# Reshaping a nanobody against a TusA family sulfurtransferase

Our target was a sulfurtransferase TusA family protein from Hyphomicrobiales.

Target sequence: MKNNRTDFAETASEIDLRGLRCPMPVLRTQKYLKTLRAGDRLAVLADDPLAAIDIANLCREEGHLLIESRSRGEETGFLIEVGKDS

Starting nanobody, numbered sequentially like the target: QVQLVESGGSLVQPGGSLRLSCAASGRISSSWRRGWFRQAPGKEREFVAAILGSRGYTNYADSAKGRFTLSRDNTKNTVYLQMNSLKPDDTAVYYCAASNKLEDTDGEEDFKYWGQGTQVTVSS

The predicted pose of the binder on its target:
């Protein structure tokens, strides 16, 4: 199975943040993660070079699991699992 | 691969109440956005209400606020639209819709999946 999309986003919710620049991708990611319960997954698409660092920091700081990130050209997809509210 | 089936549409008198159901099957998550749109004869389809995220945040069109309540039963993959204080202007085919996109929009173009519709008629 070489396809990196089917299982990645099949049941996850998603947001498309391409065109946004720091700090907007991380702020929007944080906003929509708050609409989800622990264990839910959010897929984020971004093209800001800083998004990978900012989203990784957000996940560490707020206790979310960054399951996967994949880049294609200038675009990066992130799969995040919502952590407990701790 | 997601199918939505509405039910509960009926003829009702003004002032009456009706509950619509939308059952989903296929690969859908409780975190997805689920919504209702309606289309009256001769009019464009319009947004009624949506619920997003597993925490259940709701958004309503002005015409529905205070009269309609959207809820979800995740164990059945079903959303409900409770409609109270119905008026003749509420007469329409009601469509449920779903999207895995969480962006909070009222536009029908952001919903991927649609049901076939259920008729609501409010007539004296």
């Amino acid at each position: 199975m070489k396809n990196n999309r089917t299982d990645f986003a099949e049941t996850a919710s998603e947001i498309d943040l391409r065109g946004l620049r720091c700090p907007m991708p991380v702020l929007r990611t944080q906003k929509y993660l708050k609409t989800l319960r622990a264990g839910d997954r959010l897929a984020v698409l971004a093209d800001d070079p800083l998004a990978a660092i900012d989203i990784a920091n957000l996940c560490r700081e707020e206790g979310h699991l960054l399951i996967e990130s994949r880049s294609r050209g200038e675009e990066t997809g992130f799969l995040i699992e919502v952590g407990k509210d701790s | 691969q997601v199918q939505l089936v509405e039910s509960g549409g009926s003829l009702v008198q003004p002032g009456g109440s009706l509950r619509l159901s939308c059952a989903a099957s296929g690969r859908i998550s409780s975190s997805w956005r689920r919504g209702w749109f309606r289309q009256a004869p001769g009019k464009e389809r319009e947004f009624v209400a949506a619920i997003l995220g597993s925490r259940g945040y709701t958004n309503y069109a002005d015409s529905a606020k205070g009269r309609f309540t959207l809820s979800r039963d995740n164990t059945k993959n079903t959303v409900y639209l409770q409609m109270n204080s119905l008026k003749p202007d509420d007469t329409a085919v009601y469509y449920c819709a779903a999207s895995n996109k969480l962006e909070d929009t009222d536009g029908e173009e952001d919903f991927k999946y649609w049901g076939q519709g259920t008729q609501v008629t409010v007539s004296s």

Every structure and binding outcome here was computed, and none was measured.

## Mutant 1

We began with p.Arg55Gly and p.Asp104Tyr. In the binder's CDR2, Arg55 lay against target Thr35 and Leu36 and hydrogen-bonded to the nearby backbone, while Asp104, in CDR3, grazed target Tyr32.

This mutant was predicted to bind worse, so we kept the starting design. No reliable pose emerged, but glycine would have removed a well-engaged side chain and loosened the loop.

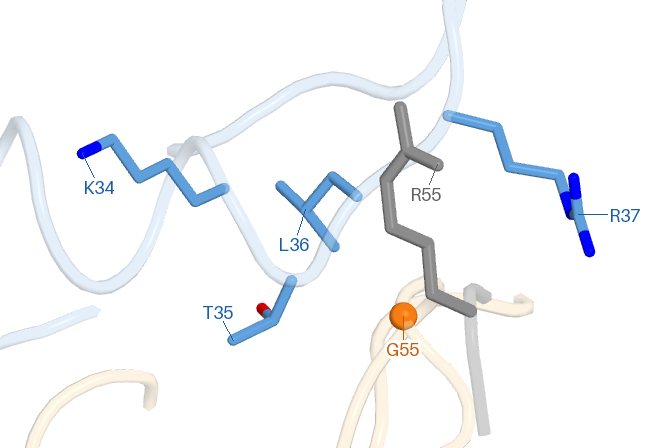
Here p.Arg55Gly is overlaid on the earlier pose near target Lys34 to Arg37, with the old side chain gray, the new residue orange and the target blue. Only one of the repeated predictions is pictured each time, with dashes for its possible hydrogen bonds; the description keeps to bonds found in a majority of the models.

## Mutant 2

Next came p.Ser31Ala in CDR1 and p.Asn100Arg in CDR3. Ser31 hydrogen-bonded to target Ser13, and Asn100 to target Glu14.

Predicted affinity rose, making this the current lead. Ala31 kept a backbone bond to Ser13 and touched target Asp40. Arg100 formed a salt bridge with Glu14 and reached the backbone of target Ala9 and Ala12. A long, positive side chain plausibly suited this acidic stretch, though alanine may have contributed.

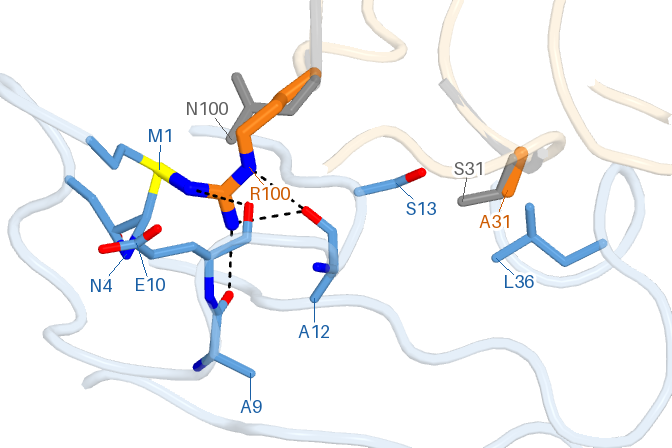
Here are p.Asn100Arg and p.Ser31Ala, with target Ala9, Glu10, Ala12 and Ser13.

## Mutant 3

Now consider p.Ser54Pro with p.Arg100Phe. Ser54, in CDR2, hydrogen-bonded to target Thr35, Arg37 and Asp40, and Arg100 paired with target Glu14.

The modelled interface deteriorated sharply, and we discarded both substitutions. There was no trustworthy pose to inspect. Proline lacks serine's hydroxyl and backbone NH, and phenylalanine cannot form a salt bridge, so either could have been responsible.

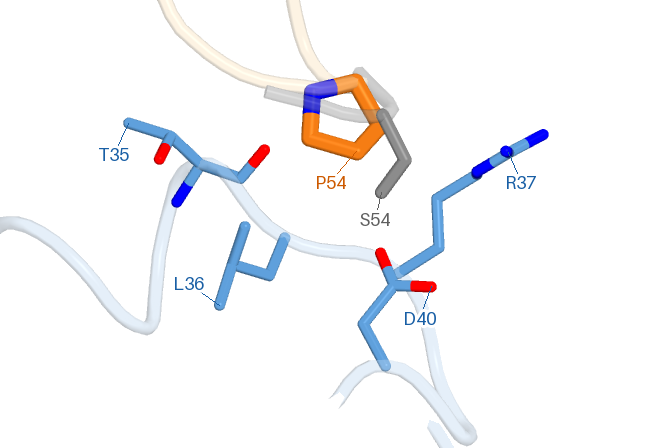
This is p.Ser54Pro beside target Thr35, Leu36, Arg37 and Asp40.

## Mutant 4

Both p.Glu103Asn and p.Phe111Tyr fell in CDR3. Glu103 rested on target Ile15 and bonded to the backbone of target Asp16, whereas Phe111 had no lasting contact.

Predicted affinity rose greatly, and this became the current lead. Asn103 kept those interactions and added target Tyr32, which binder Leu52 now touched too, although binder Ala31 and Leu102 each gave up an interaction. Tyr111 stayed off the target. Removing negative charge near Asp16 may have helped, but the substitutions were never separated.

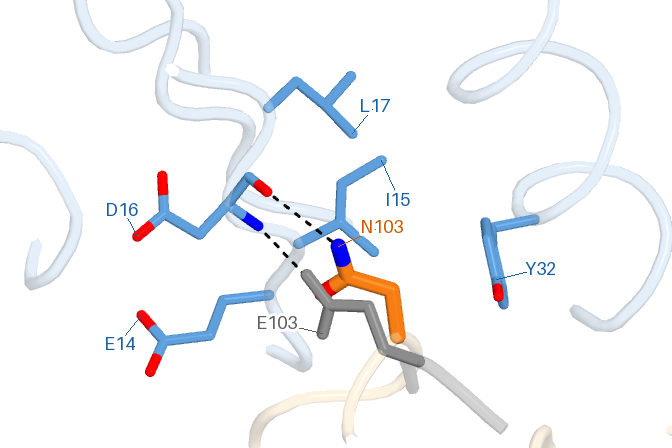
We see p.Glu103Asn with target Glu14 to Leu17 and Tyr32.

## Mutant 5

We then combined p.Arg33Ala, p.Tyr57Thr and p.Lys101Arg, one in each CDR. Arg33 had no steady contact, Tyr57 leaned on target Thr35, and Lys101 brushed target Glu14 and Asp16.

The modelled interface improved, and all three entered the current lead. Yet Ala33 made no contact, and Thr57 and Arg101 only faint ones. Binder Ala31 regained its bond to target Ser13, and binder Arg55 shifted from target Lys34 toward Arg37. These contacts offered no clear explanation.

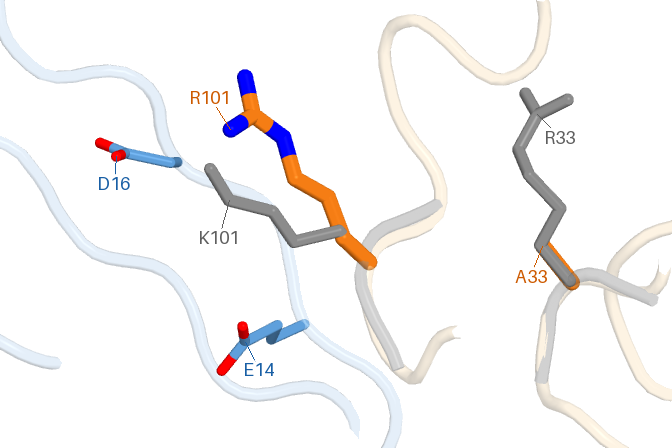
Shown are p.Lys101Arg and p.Arg33Ala, with target Glu14 and Asp16.

## Mutant 6

Take p.Leu52Ile, p.Gly53Gln and p.Arg100Ser. In CDR2, Leu52 sat against target Tyr32 and Thr35, and Gly53 skimmed target Thr35 and Leu36. Arg100 spanned target Ala9 to Glu14.

Predicted affinity held about level, so the current lead stayed. Ile52 preserved leucine's contacts, Gln53 found no partner, and neighboring contacts rearranged. Ser100 still hydrogen-bonded to Glu14, suggesting that the salt bridge was dispensable in this combination.

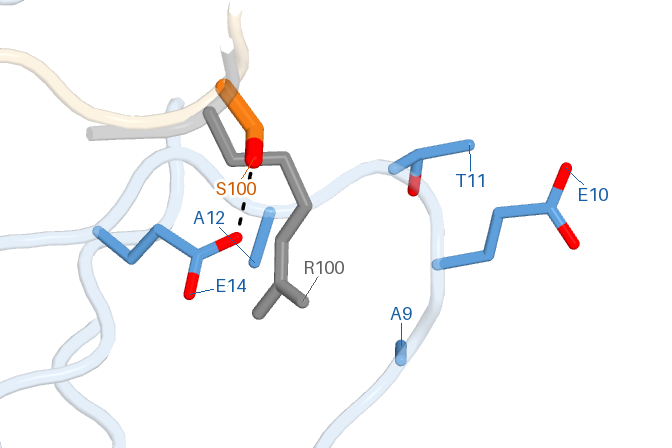
This view places p.Arg100Ser by target Ala9 to Ala12 and Glu14.

## Mutant 7

Within CDR2 we tried p.Leu52Lys and p.Thr57Val. Leu52 contacted target Tyr32 and Thr35, on a helix, and Thr57 only just reached Thr35.

Down went the predicted affinity, and neither was kept. Val57 settled against Thr35, but Lys52 managed only a glancing contact with Tyr32, and binder Ala31 lost its bond to target Ser13. A flexible, charged side chain probably covered this helix less well than leucine.

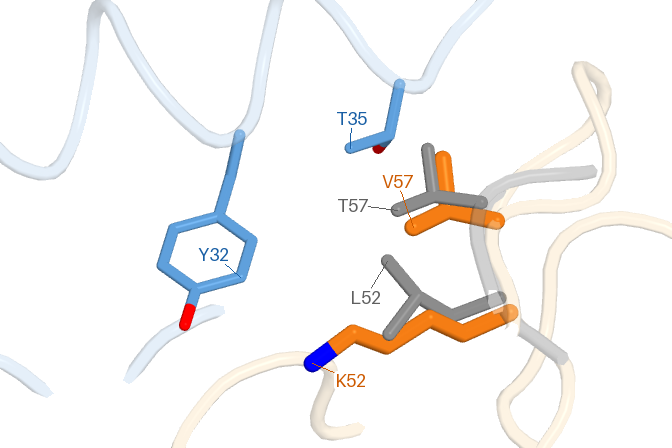
Here p.Leu52Lys and p.Thr57Val appear with target Tyr32 and Thr35.

## Mutant 8

Next were p.Ser29Ala, p.Ser54Ala and p.Leu102Met. Ser29, in CDR1, grazed target Thr11, and Ser54 bonded to target Thr35, Arg37 and Asp40. Leu102, in CDR3, touched target Ser13 and Tyr32 and paired backbones with Glu14.

This mutant was predicted to bind much worse and was dropped. Ala29 brushed Ser13 and Met102 added target Ile15, but Ala54 merely rested on Thr35. The pose shifted, breaking binder Arg27's salt bridge to target Glu10. Losing serine's hydrogen bonds at 54 was a plausible cause.

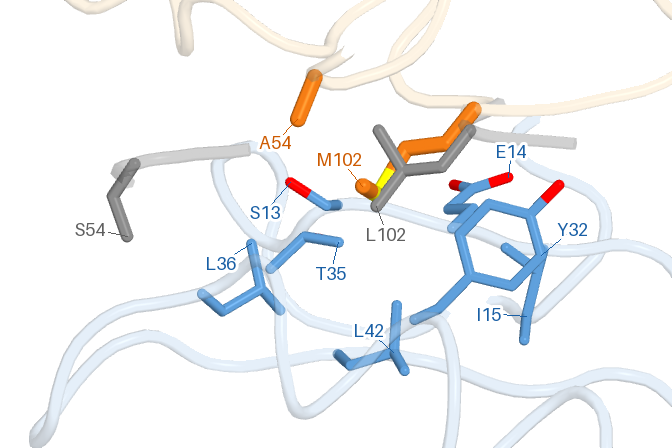
We see p.Leu102Met and p.Ser54Ala among target Ser13 to Ile15, Tyr32 and Thr35.

## Mutant 9

What about p.Leu52Ala, p.Arg100Leu and p.Asp104Asn? Leu52 covered target Tyr32 and Thr35, Arg100 engaged target Ala9 through Glu14, and Asp104 skimmed Tyr32.

Predicted affinity fell steeply, leaving the current lead in place. Ala52 and Asn104 made no steady contact, Leu100 retained packing and its backbone bond but no side-chain bonds, and binder Arg27's salt bridge disappeared. Alanine was probably too short, and leucine too nonpolar for its acidic neighbors.

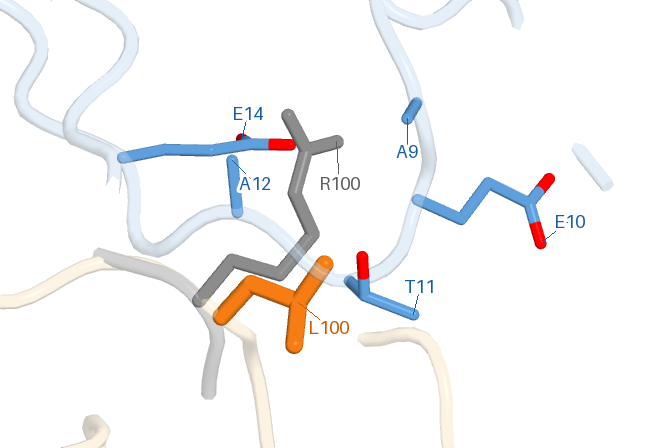
This is p.Arg100Leu near target Ala9 to Ala12 and Glu14.

## Mutant 10

We also paired p.Leu52Arg with p.Arg100Asn. Again, Leu52 lay on target Tyr32 and Thr35, and Arg100 formed the salt bridge with target Glu14.

The modelled interface deteriorated badly, and we kept neither. Arg52 reached Tyr32 but not Thr35. Asn100 bonded to the backbone of target Ala12 and Glu14, without the salt bridge. Since serine had been tolerated at 100, the charge at 52 may have shared the blame.

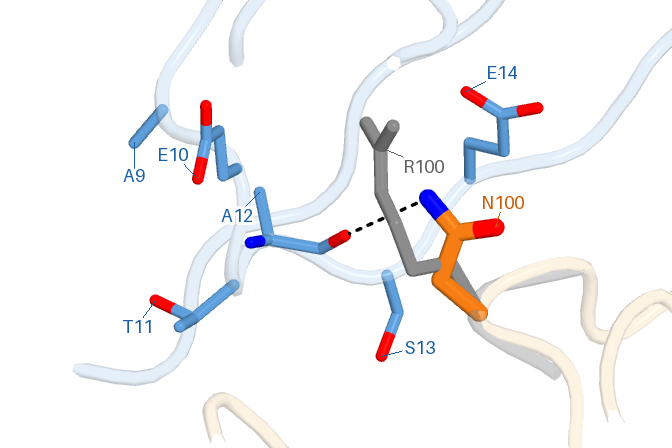
Here p.Arg100Asn is drawn with target Ala9 to Glu14.

## Mutant 11

Now take p.Arg55Phe and p.Leu102Tyr. Arg55 stretched along target Thr35 to Arg37, bonding to the backbone, while Leu102 nestled against target Ser13 and Tyr32.

The pair was predicted to bind far worse and was set aside. No dependable pose was found. Phenylalanine could not have supplied arginine's side-chain hydrogen bonding, and tyrosine may have crowded leucine's site.

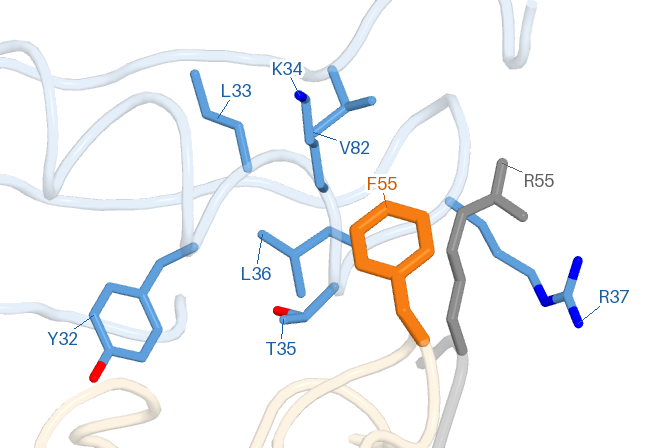
The earlier pose carries an overlay of p.Arg55Phe near target Tyr32 to Arg37.

## Mutant 12

This mutant combined p.Ile28Thr and p.Arg34Tyr in CDR1 with p.Leu52Ile in CDR2 and p.Asp110Asn in CDR3. Only Leu52 had steady contacts, with target Tyr32 and Thr35.

It was predicted to bind better and became the current lead. Ile52 kept the same partners, Thr28 grazed target Thr11, and Tyr34 and Asn110 stayed off the target. Those contacts did not explain the gain, which may have reflected loop shape.

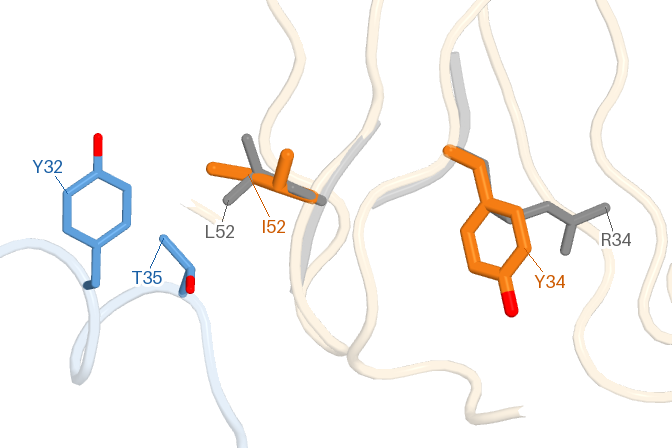
Shown are p.Leu52Ile and p.Arg34Tyr, with target Tyr32 and Thr35.

## Mutant 13

With p.Arg100Asn and p.Asn103Glu, we restored two starting residues. Arg100 engaged target Glu10, Ala12 and Glu14, and Asn103 met target Ile15, Asp16 and Tyr32.

Predicted affinity fell a long way, so the current lead stood. Asn100 bonded only to Glu14, and both Glu103 and binder Ile52 lacked contact with Tyr32. Binder Arg101 also lost a salt bridge it had by then formed with Asp16. A more negative CDR3 probably suited this acidic strand poorly.

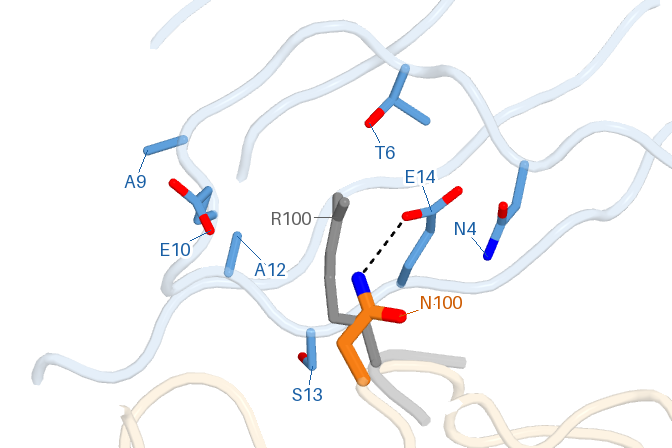
We see p.Arg100Asn with target Ala9, Glu10 and Ala12 to Glu14.

## Mutant 14

Next came p.Gly53Tyr and p.Asn103Asp. Gly53 lightly touched target Thr35 and Leu36, while Asn103 contacted target Ile15 and Tyr32 and bonded to Asp16's backbone.

The modelled interface deteriorated markedly, and both were rejected. Asp103 kept asparagine's contacts but brought negative charge near Asp16. Tyr53 found no partner, binder Trp32 gained packing, and binder Ser54 lost some interactions. Similar CDR2 losses had been tolerated with Gln53, so I suspected the charge, without ruling out tyrosine's bulk.

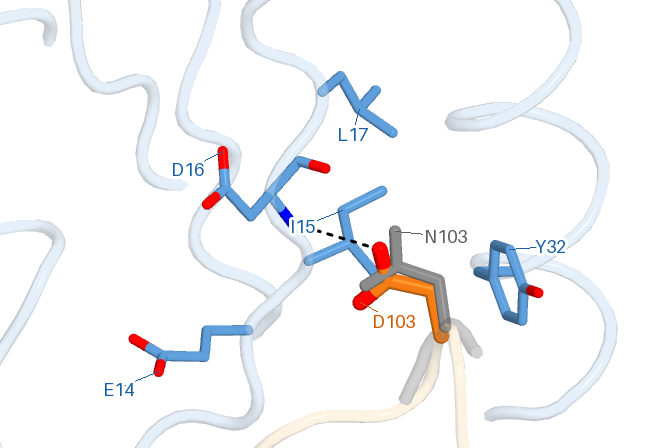
This is p.Asn103Asp among target Glu14 to Leu17 and Tyr32.

## Mutant 15

Consider p.Arg27Gln, p.Ile52Glu and p.Asp104Tyr. Arg27, in CDR1, formed a salt bridge with target Glu10, Ile52 rested on target Tyr32 and Thr35, and Asp104 brushed Tyr32.

This combination was predicted to bind worse and went no further. Gln27 and Glu52 made only faint contacts, and Tyr104 grazed target Asp16. Binder Arg101 gained a salt bridge with target Glu14, which apparently could not offset the lost charge pair and hydrophobic packing.

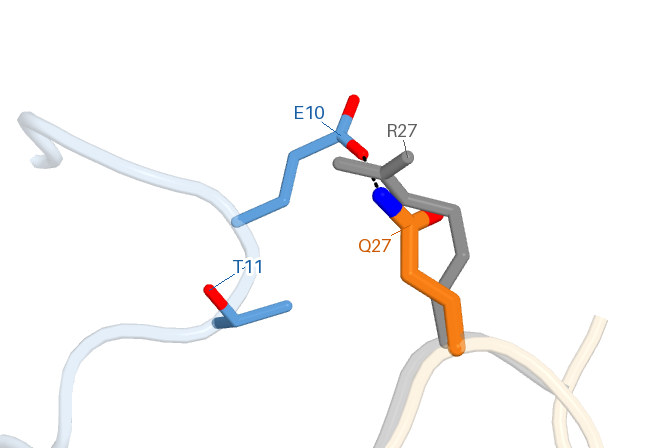
Here p.Arg27Gln appears beside target Glu10 and Thr11.

## Mutant 16

We tried p.Ser29Asn, p.Gly53Tyr and p.Arg55Trp together. Ser29 skimmed target Thr11, Gly53 skimmed target Thr35 and Leu36, and Arg55 ran along target Thr35 to Arg37.

Predicted affinity fell heavily, and the current lead remained. No credible pose appeared, as with every replacement of Arg55, although none was tested alone. Two large rings may also have overcrowded CDR2.

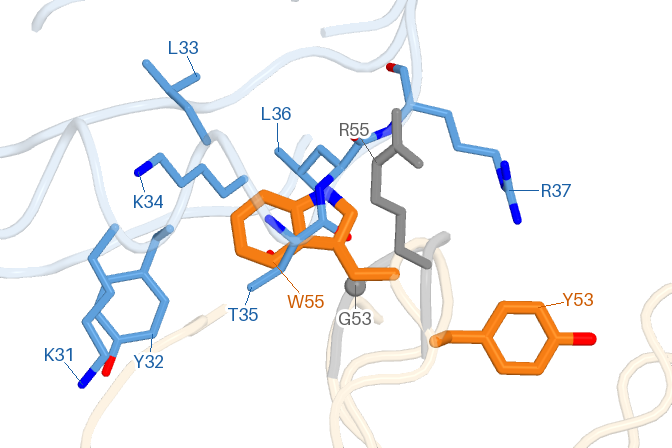
Both p.Arg55Trp and p.Gly53Tyr are overlaid on the earlier pose near target Lys31 to Arg37.

## What the predictions favored

The best design was mutant 12, which accumulated the substitutions of mutants 2, 4, 5 and 12. It was predicted to bind far better than the start, with a confidently modelled interface.

Final sequence: QVQLVESGGSLVQPGGSLRLSCAASGRTSSAWAYGWFRQAPGKEREFVAAIIGSRGTTNYADSAKGRFTLSRDNTKNTVYLQMNSLKPDDTAVYYCAASRRLNDTDGEENYKYWGQGTQVTVSS

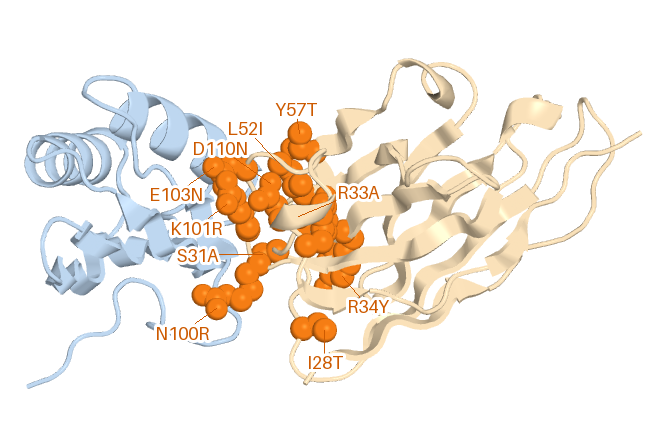
The whole final complex shows the target pale blue, the binder pale orange and the changed side chains as orange spheres.

So what did this target want? Substitutions always came in groups, so these preferences remain inferences.

Along the target's acidic stretch, the predictions favored positive or neutral polar partners: binder Arg27 for Glu10, Arg100 for Glu14, Arg101 for Asp16, and Asn103 against Ile15 and Tyr32. Serine was tolerated at 100 in one combination. Binder Leu102 supplied packing and backbone pairing, while Ala31 and Trp32 held target Ser13 and Thr11.

At the target's helix and following loop, they favored leucine or isoleucine at binder position 52, hydrogen-bonding Ser54, and Arg55, despite its closeness to target Arg37.

They argued against charge or a very short side chain at 52, tyrosine at 53, replacing Ser54 or Arg55, nonpolar residues or asparagine at 100, and acidic residues at 103.